The target was a transcriptional regulator with an XRE-family helix-turn-helix domain, from Methylobacteriaceae, and the binder was a nanobody.

Target sequence: MTPDDFKAWRLALGFSQQEAADRLGVSRGSVENYERGHRREDHRPVEIPLPIERSCQAVALEEADKRGDVKLLTGELKARVLRMSELLRERKVKA

Starting nanobody: EVQLVESGGGVVQPGGSLRLSCVASRIISSKSSKAWYRQTPGNQRDWLATITSDGKTGYADSVKGRFTVSRDNAKNTVYLQMNSLRPEDTALYYCRDERYLYWGQGTLVTVSS

Computed backbone of the complex, before any changes:
């Protein structure tokens, strides 16, 4: 997950940086660093951790469900949802 | 279970060199961003160097020009080459995986005459 991917995720959901931080359980400063790709103070490169990437996917799924808006499902998340939907449909047919 | 193992620490004279190694377990992607930190007693861990997933490097001002981070993805290993060592470089040196958020146990470097 790149800084541009993270920002796209946040903007697609209509979140401010503070709202994204609240939903991910991190500080607003962390969200700023994820979108910038480094810390401002010492220019240390910042990579988005795997738990944060997973949380972004979970939040997008929750919002897509709540809003009834499947357009919020993009990339690998969309592909995974489609695969699981097909598996669930197949299970009902065999029952 | 140990996910990262640092080695290569020891005692060297001022002006000497050491190469630290950090071997990651197979569950950690060999391409994930890795960083080196160090810690002295009573202080927080200080960031030293990072090698990103695309191979770019970044260094703290205190070590820039003296330390070099590199990686060997085939061995799942990251290195810290430390040159022109000074007594103030004496510390416990840690490797961290910045994607999986694991720390190693540390390797001690002592720079003393």
């Amino acid at each position: 997950m790149t800084p541009d991917d993270f920002k796209a995720w946040r903007l697609a959901l209509g979140f401010s940086q503070q709202e994204a931080a609240d939903r991910l359980g991190v500080s607003r400063g962390s969200v700023e660093n994820y979108e910038r790709g480094h810390r401002r103070e010492d220019h240390r490169p910042v990579e988005i951790p795997l738990p944060i990437e997973r949380s972004c996917q979970a939040v997008a799924l929750e919002e897509a469900d709540k809003r009834g808006d499947v357009k919020l499902l993009t990339g690998e998340l969309k592909a995974r949802v489609l695969r699981m939907s097909e598996l669930l449909r197949e299970r009902k047919v065999k029952a | 279970e140990v996910q990262l193992v640092e080695s290569g620490g020891g005692v060297v004279q001022p002006g000497g060199s050491l190469r630290l190694s950090c071997v990651a377990s197979r569950i950690i992607s060999s391409k994930s961003s890795k960083a080196w930190y160090r810690q002295t007693p009573g202080n927080q861990r200080d960031w030293l160097a990072t090698i990103t997933s695309d191979g770019k490097t970044g260094y703290a001002d205190s070590v820039k020009g003296r330390f070099t981070v590199s990686r060997d993805n085939a061995k799942n290993t990251v290195y810290l080459q430390m040159n022109s060592l000074r007594p103030e470089d004496t510390a416990l040196y840690y490797c961290r995986d910045e994607r999986y958020l694991y720390w190693g146990q540390g390797t001690l470097v002592t720079v003393s005459s």

The site centred on a target loop, Asp42 to Pro49, and the following helix, which bears Leu50, Pro51 and Glu53. The binder's framework, CDR1 and CDR2 met the loop, while CDR3 reached the helix. Residues are numbered sequentially along each chain, not by an antibody scheme. All structures and outcomes were computational predictions, untested by experiment.

## Trial 1: Position 100

With glycine in place of Tyr100 in CDR3, the binder's predicted hold loosened. Tyrosine had rested against the target's Leu50, whereas glycine made no steady contact, probably leaving that hydrophobic side chain less covered.

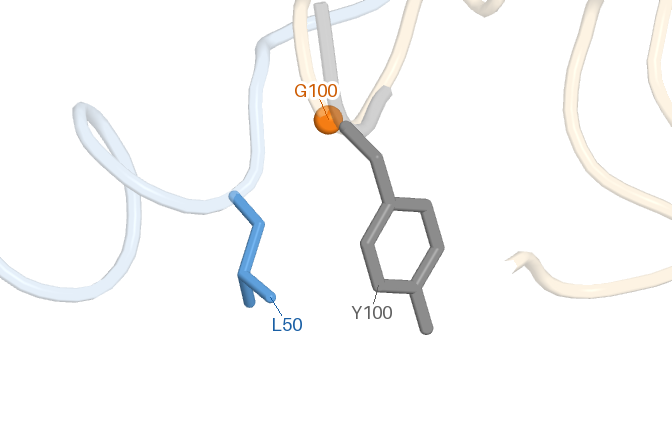
Glycine in place of Tyr100 near Leu50, with the old side chain gray, the new residue orange and the target blue. Here and below, any dashes link polar atoms that lie close in one sampled model; some don't hold up in repeat predictions, and the text doesn't count them.

## Trial 2: Position 100

Histidine in place of Tyr100 was expected to make binding neither stronger nor weaker. It only grazed the target's Leu50, suggesting that a ring could serve here without close packing. Tyrosine stayed.

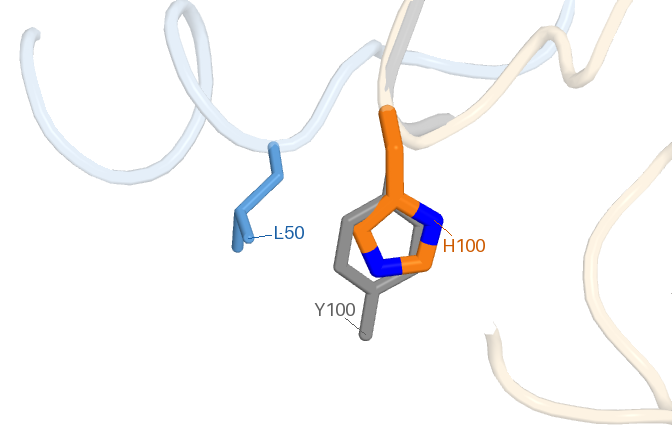
Histidine in place of Tyr100, near the target's Leu50.

## Trial 3: Position 33

Glycine in place of Ser33 in CDR1 was a predicted improvement and entered the working design. Serine's packing against the target's Glu47 disappeared, but the backbone hydrogen bond survived, and the binder's Ser53 gained another to Glu47. Removing the side chain may have let the glutamate settle closer.

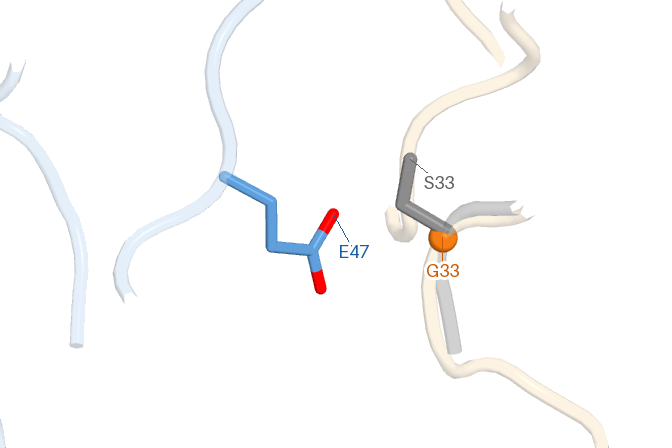
Glycine in place of Ser33, near the target's Glu47.

## Trial 4: Position 98

Glycine in place of Glu98 in CDR3 sent predicted binding sharply downward, and no reliable pose emerged. Glutamate had only brushed the target's Glu47 and Pro49, so its contacts did not explain the loss.

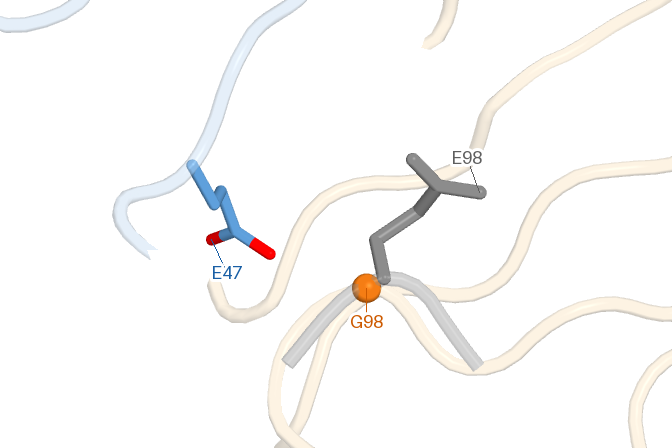
Glycine in place of Glu98, near the target's Glu47.

## Trial 5: Positions 100 and 101

With asparagine in place of Tyr100 and tyrosine in place of Leu101, the modelled hold loosened. Asparagine still met the target's Leu50, but tyrosine reached only Pro49, where leucine had also covered Pro51. Either substitution could have been responsible.

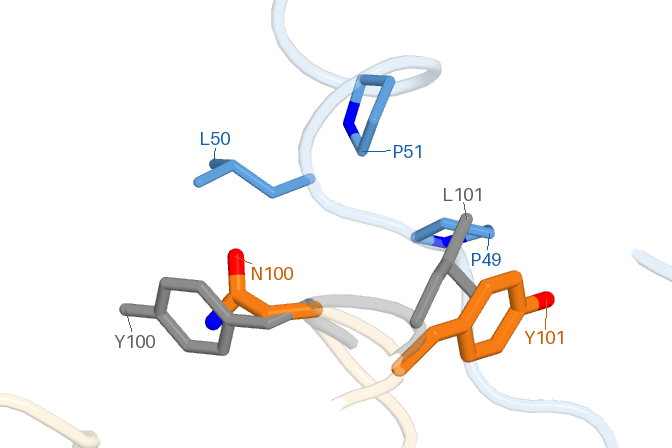
Asparagine in place of Tyr100 and tyrosine in place of Leu101, near the target's Pro49, Leu50 and Pro51.

## Trial 6: Position 56

Arginine in place of Lys56 in CDR2 was expected to strengthen binding and was carried forward. Lysine had found no steady partner. Arginine lay against the target's Pro3 and Gly37 and hydrogen-bonded to the backbones of Gly37 and Val46. Since both residues are positive, the gain probably came from arginine's broad guanidinium group, which can bridge several carbonyl oxygens.

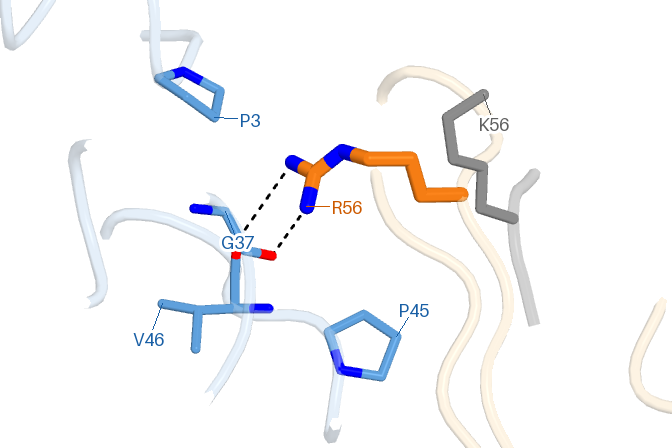
Arginine in place of Lys56, near the target's Pro3, Gly37, Pro45 and Val46.

## Trial 7: Positions 33 and 98

Glutamine in place of Gly33, with aspartate in place of Glu98, was a predicted step backward. Glutamine added packing on the target's Pro45 and Glu47 and a hydrogen bond to Pro45's backbone, while the shorter aspartate loosened the contact Glu98 now made with Glu47. The binder's Ser53 lost its bonds to Glu47, and its Trp47 left Pro45. The new contacts apparently did not repay these losses.

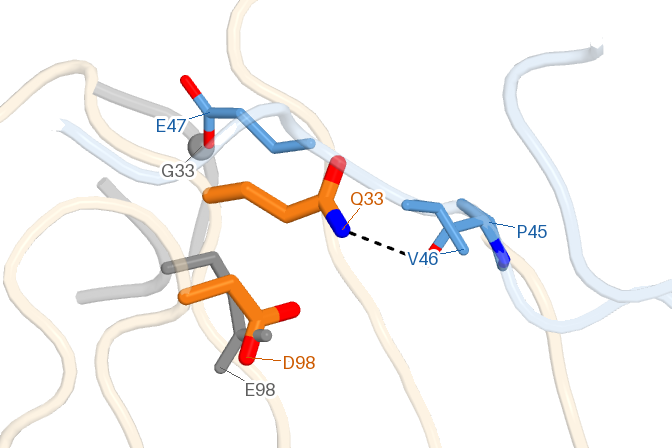
Glutamine in place of Gly33 and aspartate in place of Glu98, near the target's Pro45, Val46 and Glu47.

## Trial 8: Positions 56 and 99

Tyrosine in place of Arg56, with phenylalanine in place of Arg99 in CDR3, lowered computed binding greatly. Tyrosine lay on the target's Pro45, without arginine's bonds to Gly37 and Val46. Phenylalanine kept the backbone hydrogen bond to Leu50 and added packing on Pro49, but forfeited a salt bridge to Glu53. With polar contacts lost at both positions, the cause remained ambiguous.

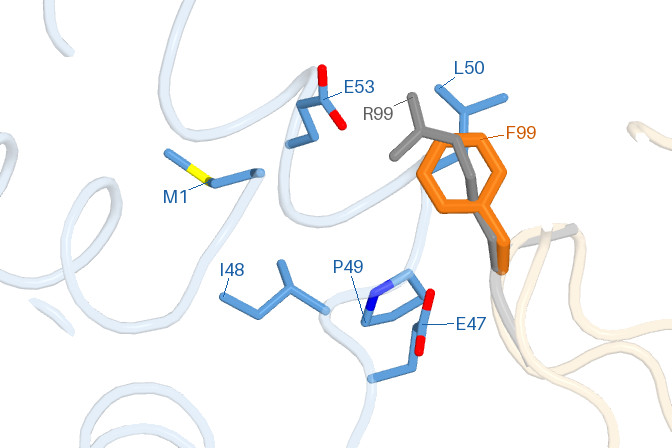
Phenylalanine in place of Arg99, near the target's Pro49, Leu50 and Glu53.

## Trial 9: Positions 99 and 101

With leucine in place of Arg99 and glycine in place of Leu101, the predicted hold loosened greatly. Leucine packed against the target's Pro49 and Leu50 and kept the backbone bond, but lost Glu53. Glycine gave up position 101's contacts with Pro49 and Pro51. Both losses may have contributed.

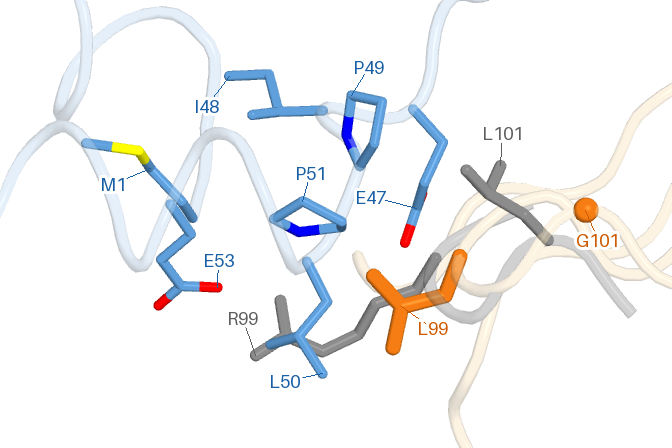
Leucine in place of Arg99 and glycine in place of Leu101, near the target's Pro49, Leu50, Pro51 and Glu53.

## Trial 10: Position 101

Glutamine in place of Leu101 was expected to leave binding about the same. It retained the target's Pro49 but not Pro51, suggesting that the second proline was dispensable and a polar side chain acceptable. Leucine stayed.

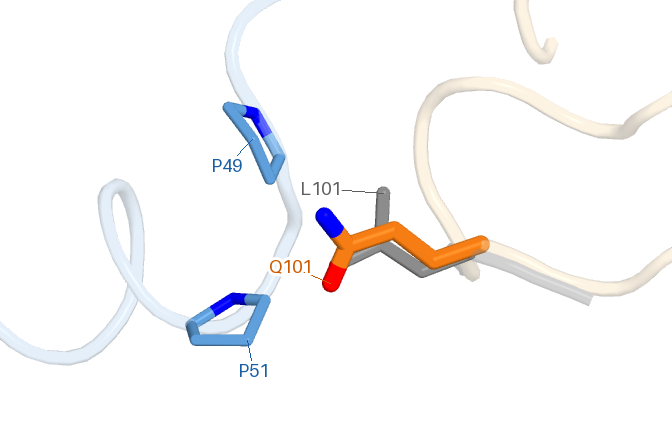
Glutamine in place of Leu101, near the target's Pro49 and Pro51.

## Trial 11: Positions 52 and 98

Glutamate in place of Thr52 in CDR2, with aspartate in place of Glu98, was a large predicted setback and gave no dependable pose. The original residues had rested on the target's Pro45 and Glu47, respectively. Added negative charge near Glu47 may have hurt, but neither substitution was tested alone.

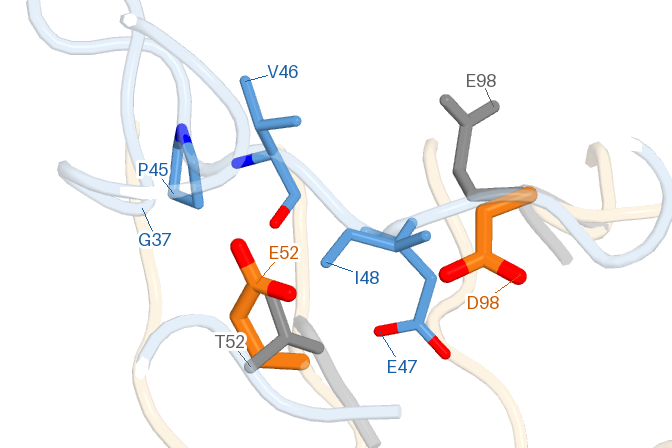
Glutamate in place of Thr52 and aspartate in place of Glu98, laid onto the earlier pose near the target's Pro45 and Glu47.

## Trial 12: Position 33

Alanine in place of Gly33 moved predicted binding downward. It touched the target's Glu47 but lost the backbone hydrogen bond, while the binder's Arg56 let go of Pro3 and Val46, and its Glu98 of Glu47. Even a methyl group seemed enough to disturb the fit.

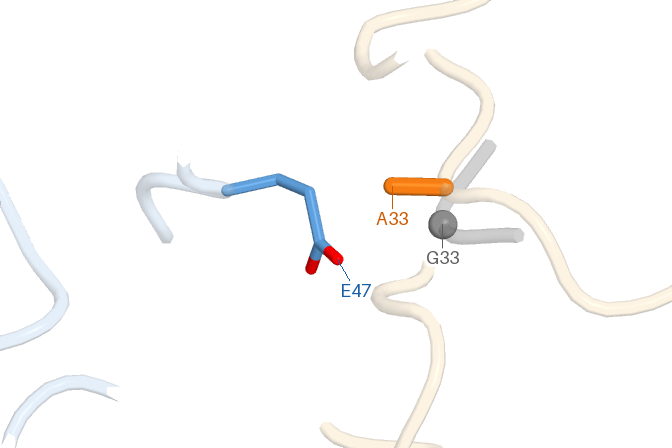
Alanine in place of Gly33, near the target's Glu47.

## Trial 13: Position 50

With tryptophan in place of Thr50 in CDR2, the modelled hold loosened drastically, leaving the pose uncertain. Threonine had sat against the target's Pro45, where the much larger indole ring probably had no room.

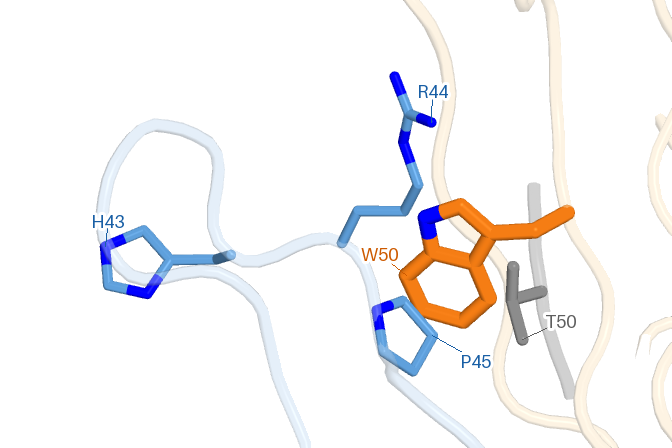
Tryptophan in place of Thr50, near the target's His43, Arg44 and Pro45.

## Trial 14: Position 98

Tyrosine in place of Glu98 was expected to weaken binding greatly and yielded no trustworthy pose. Glutamate's packing on the target's Glu47 hardly explained this. Since glycine had also fared badly, glutamate may have helped to shape CDR3.

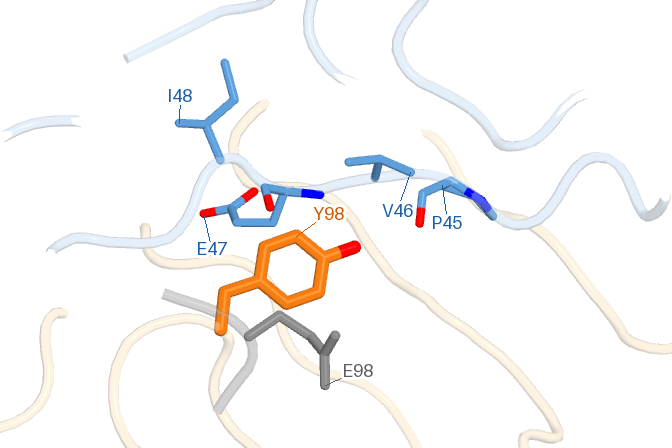
Tyrosine in place of Glu98, laid onto the earlier pose near the target's Pro45 and Glu47.

## Trial 15: Positions 57 and 99

Isoleucine in place of Thr57 in CDR2, with tyrosine in place of Arg99, was a predicted improvement, and both joined the working design. Isoleucine, like threonine, scarcely reached the target's Pro45. Tyrosine spread across Pro49, Leu50 and Glu53, kept the backbone bond to Leu50, and replaced the salt bridge to Glu53 with a hydrogen bond. The broader packing offered a plausible explanation, although the two effects were not separated.

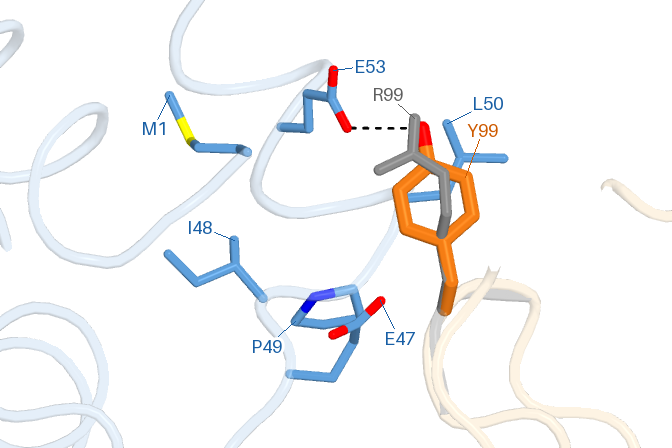
Tyrosine in place of Arg99, near the target's Pro49, Leu50 and Glu53.

## Trial 16: Position 99

Phenylalanine in place of Tyr99 left computed binding about level, and tyrosine stayed. The packing and backbone bond survived, so the lost hydrogen bond to the target's Glu53 apparently mattered little. This also pointed to the removal of Arg56 as the likelier problem in trial 8, though the background differed.

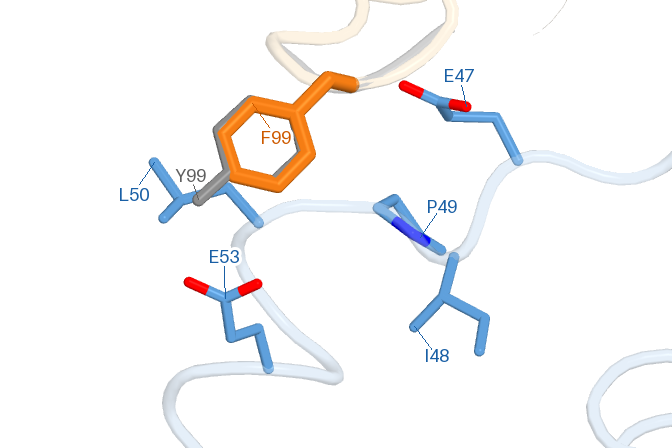
Phenylalanine in place of Tyr99, near the target's Pro49, Leu50 and Glu53.

## Trial 17: Position 53

With arginine in place of Ser53 in CDR2, the predicted hold was essentially unchanged. Serine's side-chain bond to the target's Glu47 vanished, and arginine formed no salt bridge. The backbone bond persisted and was perhaps the more important one. Serine stayed.

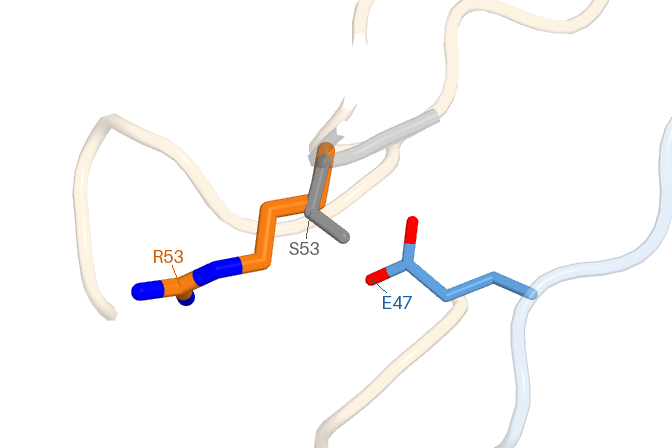
Arginine in place of Ser53, near the target's Glu47.

## Trial 18: Position 54

Phenylalanine in place of Asp54 in CDR2 was expected to bring neither gain nor loss, and was not kept. It removed a negative charge near the target's Glu47 and packed on Pro3 instead of Thr2. Meanwhile the binder's Arg56 traded Pro3 and Val46 for Arg36 and Pro45, so the changes may have cancelled.

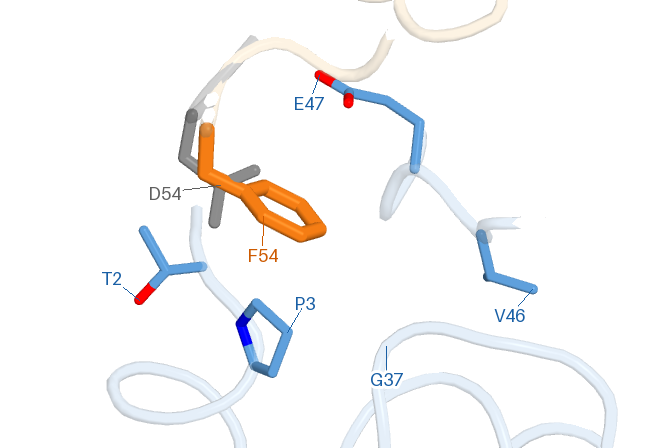
Phenylalanine in place of Asp54, near the target's Thr2, Pro3 and Glu47.

## The final design

The best design came from trial 15 and carried Gly33, Arg56, Ile57 and Tyr99. Its interface was modelled with confidence, and its predicted binding was far better than the starting nanobody's.

Final sequence: EVQLVESGGGVVQPGGSLRLSCVASRIISSKSGKAWYRQTPGNQRDWLATITSDGRIGYADSVKGRFTVSRDNAKNTVYLQMNSLRPEDTALYYCRDEYYLYWGQGTLVTVSS

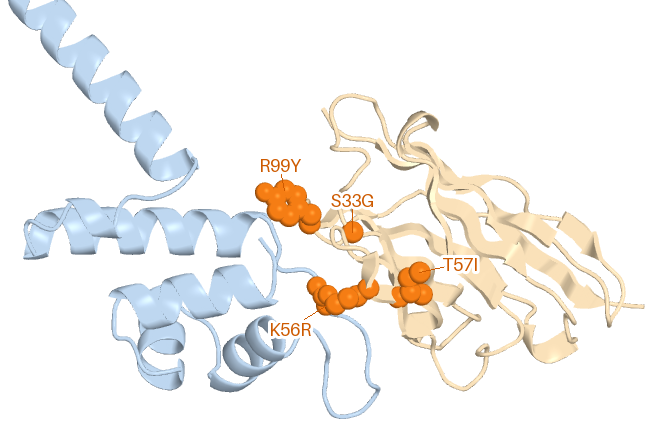
The final complex, with the target pale blue, the binder pale orange and side chains differing from the start shown as orange spheres.

## What the target wants

Along the target's loop, the predictions favored glycine at binder position 33, backbone hydrogen bonds from positions 33 and 53 to Glu47, and arginine at 56 to reach the backbones of Gly37 and Val46. The binder's Trp47 and compact threonines at 50 and 52 covered Pro45.

Toward the helix, they favored an aromatic ring at 99, seen alongside Ile57, lying across the target's Pro49, Leu50 and Glu53 and bonded backbone to backbone with Leu50. Tyrosine or histidine suited position 100, and leucine or glutamine suited 101, while 53 and 54 tolerated the replacements tried.

The predictions argued against a side chain at 33, great bulk at 50, glycine at 100 and replacing Glu98, whose modest contacts understated its apparent importance. Glutamate at 52, tyrosine at 56 and glycine at 101 were also suspect, although each was tried only alongside another substitution.